Biochemist: The target is the elongation factor SelB fourth winged-helix domain-containing protein from Ardenticatena maritima.

Target sequence: MDQLLAAFRAHPTRPPSASEAARMVGEDVLDLLIARGDLVRVSADVLFLPETYAQMVERIQALIRERGSVTVAEVRDQLETSRKYAVALLEHLDERRITRRVGDARVLR

Starting binder: PSLAERLREFRQHLSAFRILKTAYRLGKPALRRAYRFLARSHPAQRPTIRRIYRYFKRKLRARNGQADDDDDDDDDADADADA

Predicted complex (target, then binder):
């Protein structure tokens, strides 16, 4: 468990996948961590530390307020992450009705 | 807290998680009954037990394909009143 959380802290914006985490600690322990709020599940395979998630969501909202919209590439570059994590975050925000997709971009809902 | 205390607390949380997981598979009435029992039996662990209960309640709602309506009832209030 401590080793898993250390891995998330070492690479906050490109953390271990849910599959990798499940191999490290087992599915029940991973699910308990998510249920307790120690990790945030953004998609089937994408998890973040809660503090990282909050910072990234705030950063995305700020970018949209400043620019009117934001693309996957802009989120990837501004958050210093990969396309996988950027897409997962934006789709998650769409599902939460925080953002809305307009063509290749997202705007605040 | 010591390593031994953290491990004991975690094992207690994991035990509650597994009970609620089993009840979740049986349906919402079983899940609610298990939550009420655990919350009354383990008052020190109630905040964590409530988080696990809400996790499975949300998972059950998604499995059944229920709408995005907020239909949470006052189950937590009843369990809190017993503490």
């Amino acid at each position: 468990m401590d080793q898993l959380l250390a891995a998330f802290r070492a690479h906050p914006t490109r953390p271990p996948s849910a599959s990798e985490a499940a191999r490290m600690v087992g599915e029940d322990v991973l699910d308990l961590l998510i249920a307790r709020g120690d990790l945030v599940r953004v998609s089937a395979d994408v998890l973040f530390l809660p503090e990282t998630y909050a910072q990234m969501v705030e950063r995305i909202q700020a970018l949209i307020r400043e620019r009117g919209s934001v693309t996957v590439a802009e989120v990837r570059d501004q958050l210093e992450t990969s396309r996988k994590y950027a897409v997962a975050l934006l789709e998650h925000l769409d599902e939460r009705r925080i953002t809305r997709r307009v063509g290749d971009a997202r705007v605040l809902r | 807290p010591s390593l031994a205390e953290r491990l004991r607390e975690f094992r207690q949380h994991l035990s509650a998680f597994r009970i609620l997981k089993t009840a979740y598979r049986l349906g919402k009435p079983a899940l609610r009954r298990a939550y009420r029992f655990l919350a009354r039996s383990h008052p020190a662990q109630r905040p964590t037990i409530r988080r696990i209960y809400r996790y499975f309640k949300r998972k059950l709602r998604a499995r059944n394909g229920q709408a995005d309506d907020d239909d949470d009832d006052d189950d937590d209030a009843d369990a809190d009143a017993d503490a």

Structural biologist: All structures and mutation effects here are computed predictions, not measurements.

Biochemist: What comes of giving the binder proline in place of Lys21 and alanine in place of Arg51?

Structural biologist: Lys21 forms a salt bridge with target Asp28, while Arg51 rests against target Arg36 and hydrogen-bonds to its backbone. Predicted binding is far weaker, with no reliable placement on the target. Proline may disrupt the first helix, and alanine cannot supply that hydrogen bond.

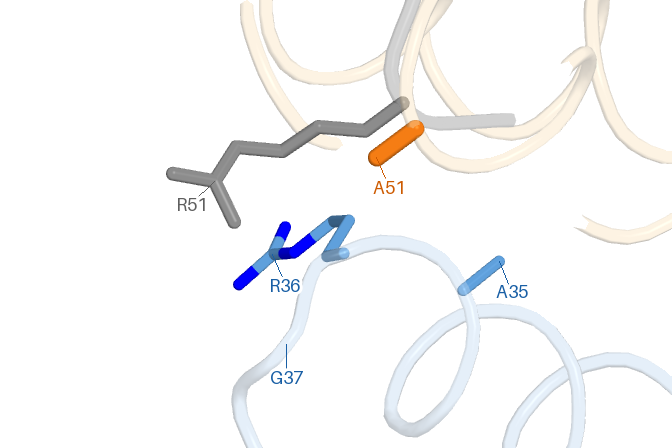
Alanine (orange) in place of binder Arg51 (gray), overlaid on the starting pose, with target Ala35, Arg36 and Gly37 (blue). The close-ups each come from a single predicted structure, whose polar contacts are dashed; the description keeps to bonds found in a majority of the models.

Biochemist: And isoleucine in place of Arg6, valine of Leu14, glutamate of Arg18 and lysine of Arg51?

Structural biologist: Arg6 pairs with target Asp2, Arg18 with Asp28; Leu14 touches target Asp28, Val29 and Leu32, and Arg51 holds Arg36. This is predicted to be very damaging. The contacts are uncertain, but glutamate may repel Asp28.

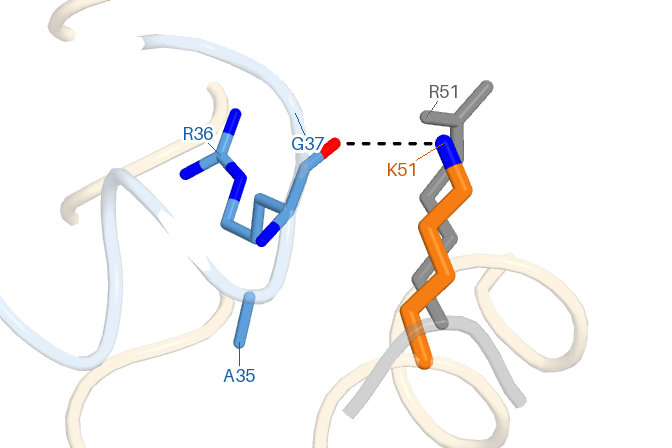
Lysine in place of Arg51, near target Arg36.

Biochemist: What about arginine in place of Phe37, lysine of Arg51, tryptophan of Tyr55 and alanine of Asp69?

Structural biologist: Only Arg51 and Tyr55 steadily touch the target, at Arg36 and Ala35 respectively. The mutant is predicted to be advantageous and becomes the incumbent. Lys51 preserves the backbone hydrogen bond, while Trp55 covers target Asp31, Ile34 and Ala35. The broader ring plausibly helps, though its contribution isn't isolated.

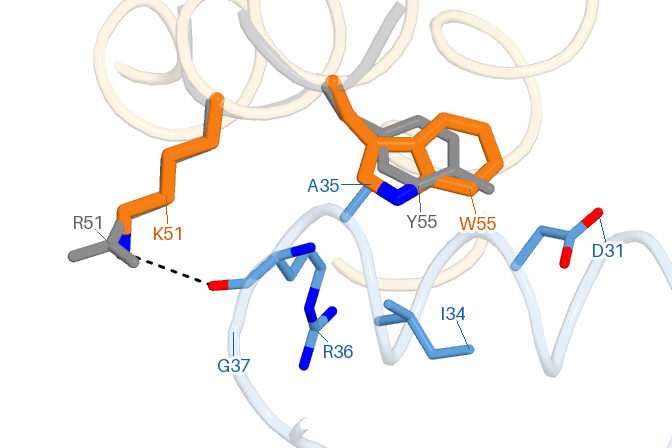
Tryptophan in place of Tyr55 and lysine of Arg51, with target Asp31, Ile34, Ala35 and Arg36.

Biochemist: Lysine in place of Phe17, and histidine of Lys21?

Structural biologist: Phe17 lies against target Asp28, Asp31 and Leu32; Lys21 pairs with Asp28. Predicted binding is much weaker, without a dependable arrangement. Losing both aromatic packing and a positive charge opposite Asp28 could explain it.

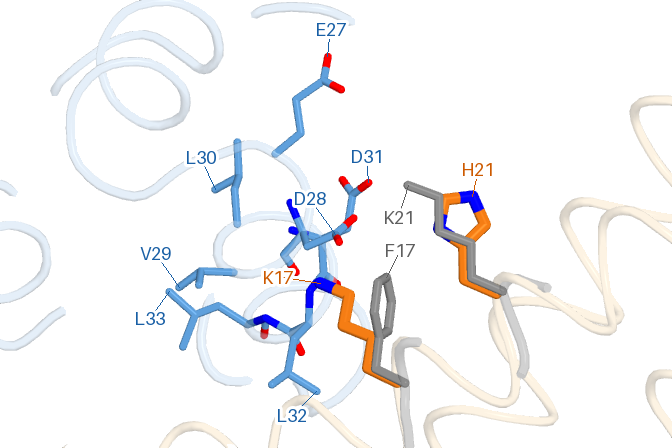
Lysine in place of Phe17 and histidine of Lys21, overlaid near target Asp28, Asp31 and Leu32.

Biochemist: Suppose we have tyrosine in place of Phe10, lysine of Phe17, aspartate of Thr48 and isoleucine of Lys51?

Structural biologist: Phe10 touches target Met1, Val29, Leu32 and Arg36; Phe17 shares Leu32, and Thr48 and Lys51 share Arg36. These mutations are predicted to diminish binding sharply. No convincing complex emerges, perhaps because the nonpolar face becomes too polar.

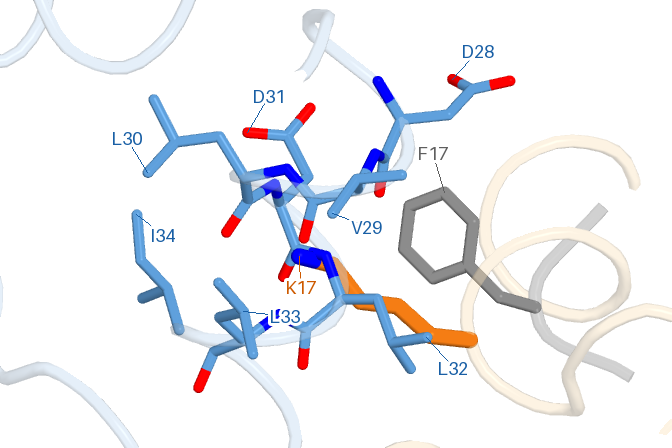
Lysine in place of Phe17, overlaid near target Asp28, Asp31 and Leu32.

Biochemist: Histidine in place of Phe10, methionine of Phe17, glutamate of Lys21 and arginine of Lys51?

Structural biologist: Both phenylalanines cover target Leu32, and the lysines engage target Asp28 and Arg36. The set is predicted to be severely damaging, leaving the geometry unclear. Arginine already fits at 51 in the starting binder, so I suspect poorer packing or repulsion from Asp28.

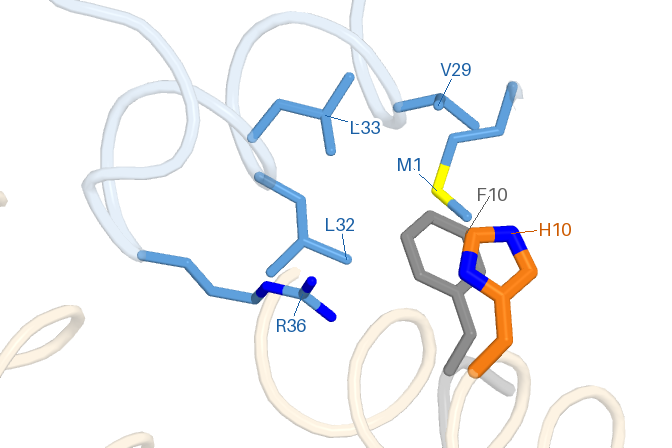
Histidine in place of Phe10, overlaid near target Met1, Val29 and Leu32.

Biochemist: How about asparagine in place of His13, methionine of Phe17, glutamate of Arg18 and isoleucine of Lys21?

Structural biologist: His13 touches target Leu32 and hydrogen-bonds to Arg36; the others all meet target Asp28. Far weaker binding is predicted, with no trustworthy contacts. Giving up both salt bridges to Asp28 probably contributes.

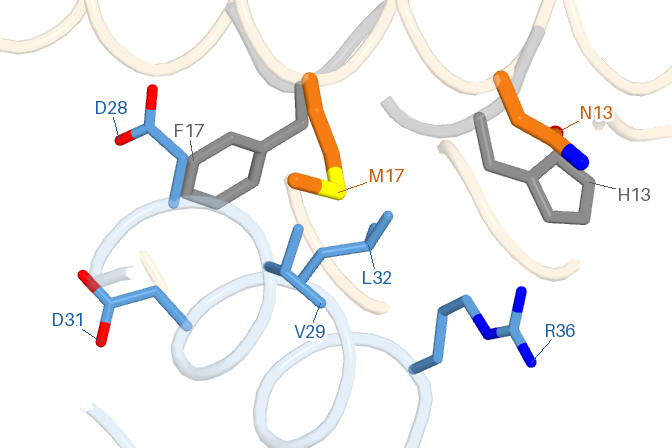
Methionine in place of Phe17 and asparagine of His13, overlaid near target Asp28, Leu32 and Arg36.

Biochemist: Lysine in place of Phe10, tryptophan of Phe17, arginine of Lys51 and phenylalanine of Trp55?

Structural biologist: The phenylalanines meet target Leu32, Lys51 meets Arg36, and Trp55 reaches Ala35. This is predicted to diminish binding greatly. The binder's position is unresolved; lysine may put charge against a nonpolar patch, and tryptophan may crowd it.

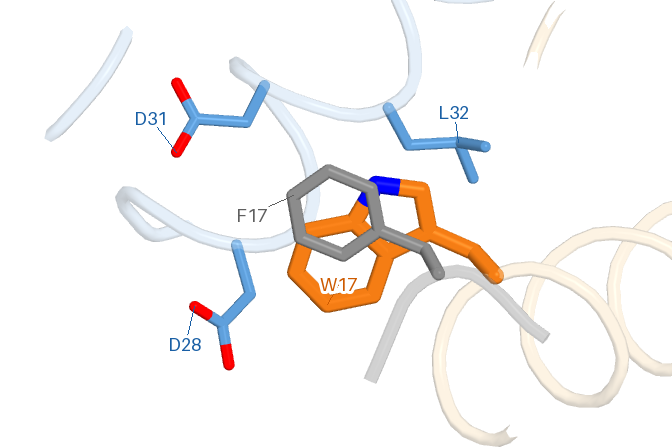
Tryptophan in place of Phe17, with target Asp28, Asp31 and Leu32.

Biochemist: And tyrosine in place of Arg6, valine of both Phe10 and His13, and methionine of Trp55?

Structural biologist: Arg6 now only grazes target Asp2, while the three rings cover the target around Leu32 and Ala35. Predicted binding is far weaker. Tyr6 touches target Leu5 and hydrogen-bonds to Asp38, and binder Leu7 reaches Met1. However, Val10 loses target Val29 and Leu32, Val13 loses Arg36, Met55 keeps only Asp31, and binder Leu14 leaves Asp28. Peripheral gains apparently cannot replace central packing.

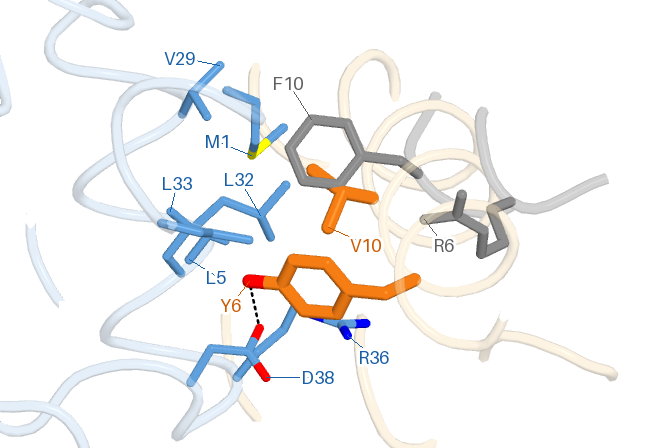
Valine in place of Phe10 and tyrosine of Arg6, with target Met1, Leu5, Arg36 and Asp38.

Biochemist: Glutamine in place of His13, leucine of Arg50, and alanine of both Thr22 and Lys51?

Structural biologist: His13 and Lys51 hydrogen-bond to target Arg36; the others lack steady contacts. The mutant is predicted to be damaging. Gln13 retains its hydrogen bond but no longer packs against Arg36, and Ala51 merely brushes target Ala35. A looser hold on Arg36 seems likely to matter.

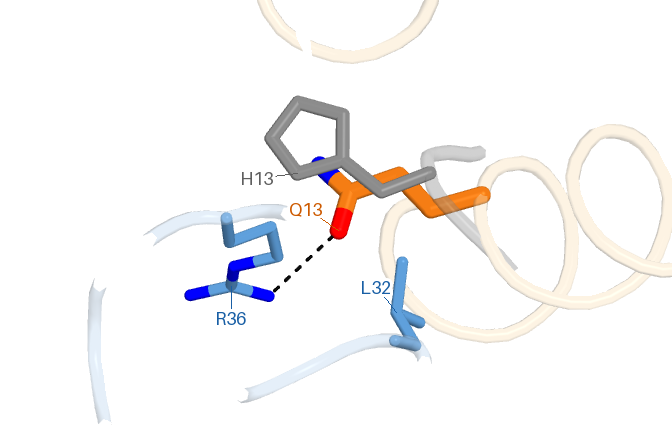
Glutamine in place of His13, with target Leu32 and Arg36.

Biochemist: Arginine in place of Ala4, threonine of Gln12, alanine of Asp74 and valine of Ala79?

Structural biologist: None consistently touches the target. Together they are predicted to boost binding, and all are carried forward. The replacements make no lasting contacts either, so the interface doesn't explain the gain.

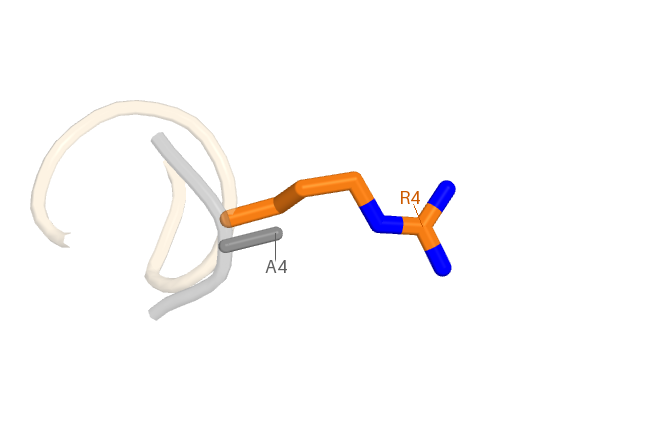
Arginine in place of Ala4, with no target residue close enough to draw.

Biochemist: What happens with phenylalanine in place of Leu14, isoleucine of Lys21, alanine of Lys51 and glutamine of Ile52?

Structural biologist: Leu14 and Ile52 contact target Leu32; the lysines hold target Asp28 and Arg36. Much weaker binding is predicted, with no credible docking. Both lysine anchors go, and packing around Leu32 may suffer too.

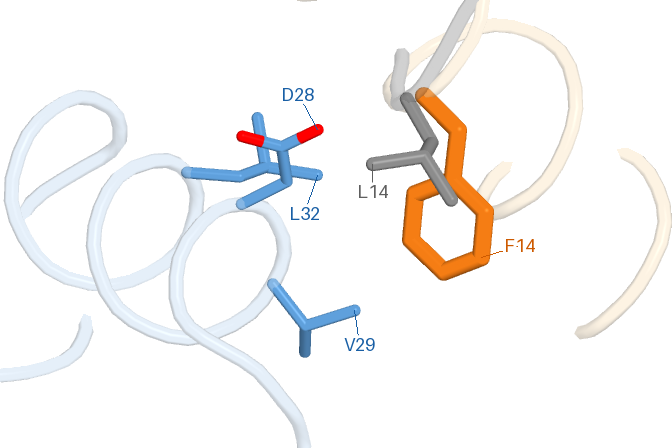
Phenylalanine in place of Leu14, overlaid near target Asp28, Val29 and Leu32.

Biochemist: Tyrosine in place of Phe10, glutamine of His13, leucine of Phe17 and histidine of Arg18?

Structural biologist: The first three surround target Leu32, and Arg18 pairs with target Asp28. Predicted binding is weaker. Tyr10 keeps only target Met1, and His18 offers Asp28 a hydrogen bond instead of a salt bridge. Gln13 and Leu17 preserve most contacts, while binder Ile52 and Trp55 pick up target Ala35 and Ile34. The losses at 10 and 18 may outweigh those gains.

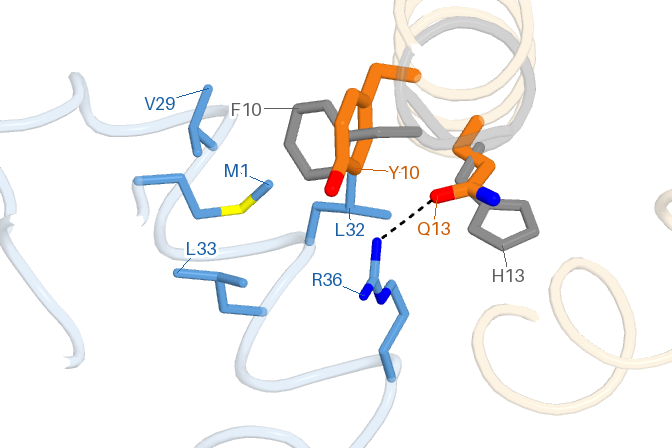
Tyrosine in place of Phe10 and glutamine of His13, with target Met1, Leu32 and Arg36.

Biochemist: Tryptophan in place of Phe10, isoleucine of Lys21, glycine of Lys51 and glutamate of Ile52?

Structural biologist: Phe10 and Ile52 adjoin target Leu32, with the lysines at target Asp28 and Arg36. This is predicted to be highly damaging, and the placement is unreliable. Besides the lost lysine contacts, glycine may loosen the third helix, and glutamate probably suits Leu32 poorly.

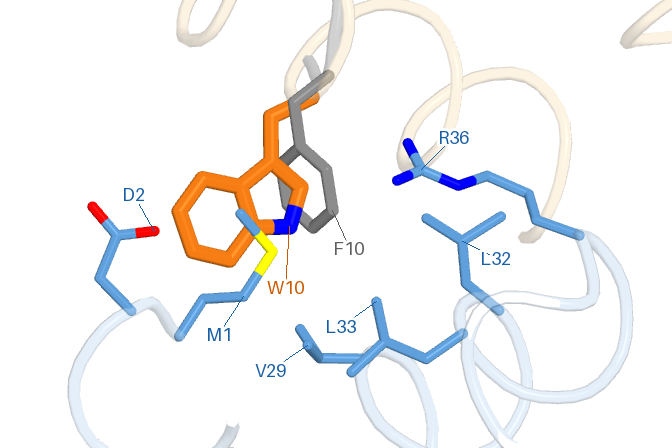
Tryptophan in place of Phe10, overlaid near target Met1, Val29 and Leu32.

Biochemist: Glutamine in place of Glu5, and arginine of Leu7?

Structural biologist: Neither has a persistent target contact. Predicted binding is stronger, making this the incumbent. No steady new contact explains it, though added positive charge might complement the acidic patch around target Asp28.

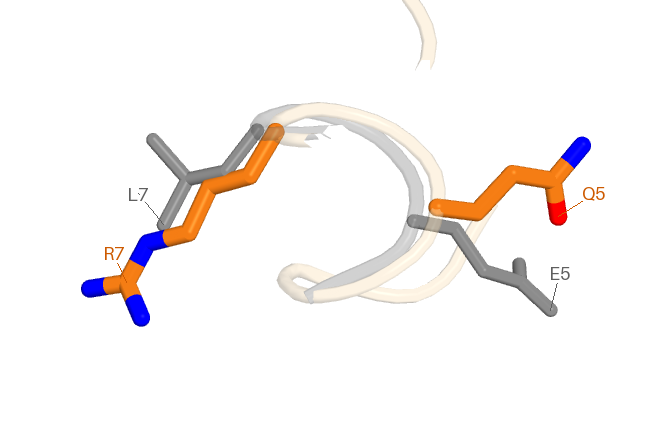
Glutamine in place of Glu5 and arginine of Leu7, with no target residue close enough to draw.

Biochemist: Threonine in place of Leu14, arginine of Lys51, and leucine of both Phe17 and Ile52?

Structural biologist: Lys51 holds target Arg36, and the others enclose target Leu32. The combination is predicted to diminish binding steeply. No clear pose results, which may mean that packing here depends on side-chain shape as well as hydrophobicity.

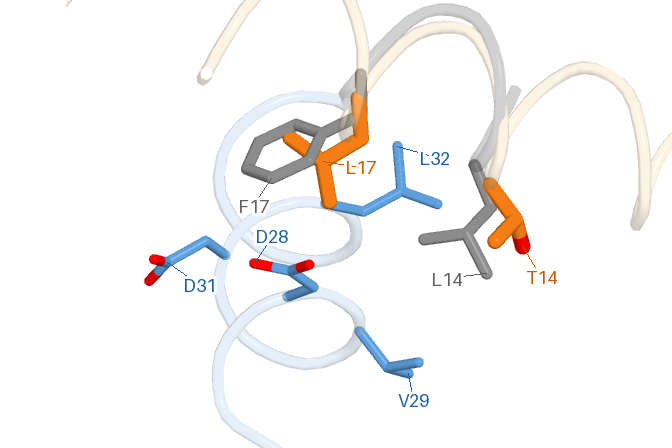
Leucine in place of Phe17 and threonine of Leu14, overlaid near target Asp28, Val29 and Leu32.

Biochemist: Which design comes out best?

Structural biologist: The incumbent, with Arg4, Gln5, Arg7, Thr12, Arg37, Lys51, Trp55, Ala69, Ala74 and Val79. Its predicted binding is far stronger than the starting binder's, and its interface is confidently modelled.

Final binder: PSLRQRRREFRTHLSAFRILKTAYRLGKPALRRAYRRLARSHPAQRPTIRKIYRWFKRKLRARNGQADADDDDADDADVDADA

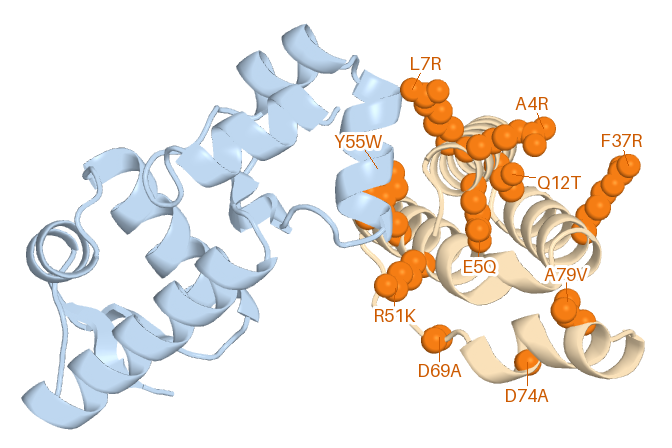
The final complex, with the target pale blue, the binder pale orange and side chains that differ from the start as orange spheres.

Biochemist: So what does this target want?

Structural biologist: The predictions favor a nonpolar cluster of binder Phe10, Leu14, Phe17 and Ile52 around target Leu32. Beside it, they favor positive side chains, Arg18 and Lys21, facing target Asp28. Target Arg36 takes hydrogen bonds from binder His13 and, through its backbone, Lys51, with Thr48 packed alongside. A broad aromatic at binder position 55 covers target Asp31 and Ala35.

Every advantageous mutant preserves that core and makes the binder more positive, though grouped mutations leave individual effects uncertain. The predictions argue against reshaping or charging the nonpolar cluster, placing acids opposite Asp28, trimming position 51 to alanine or glycine, or putting proline in an interface helix.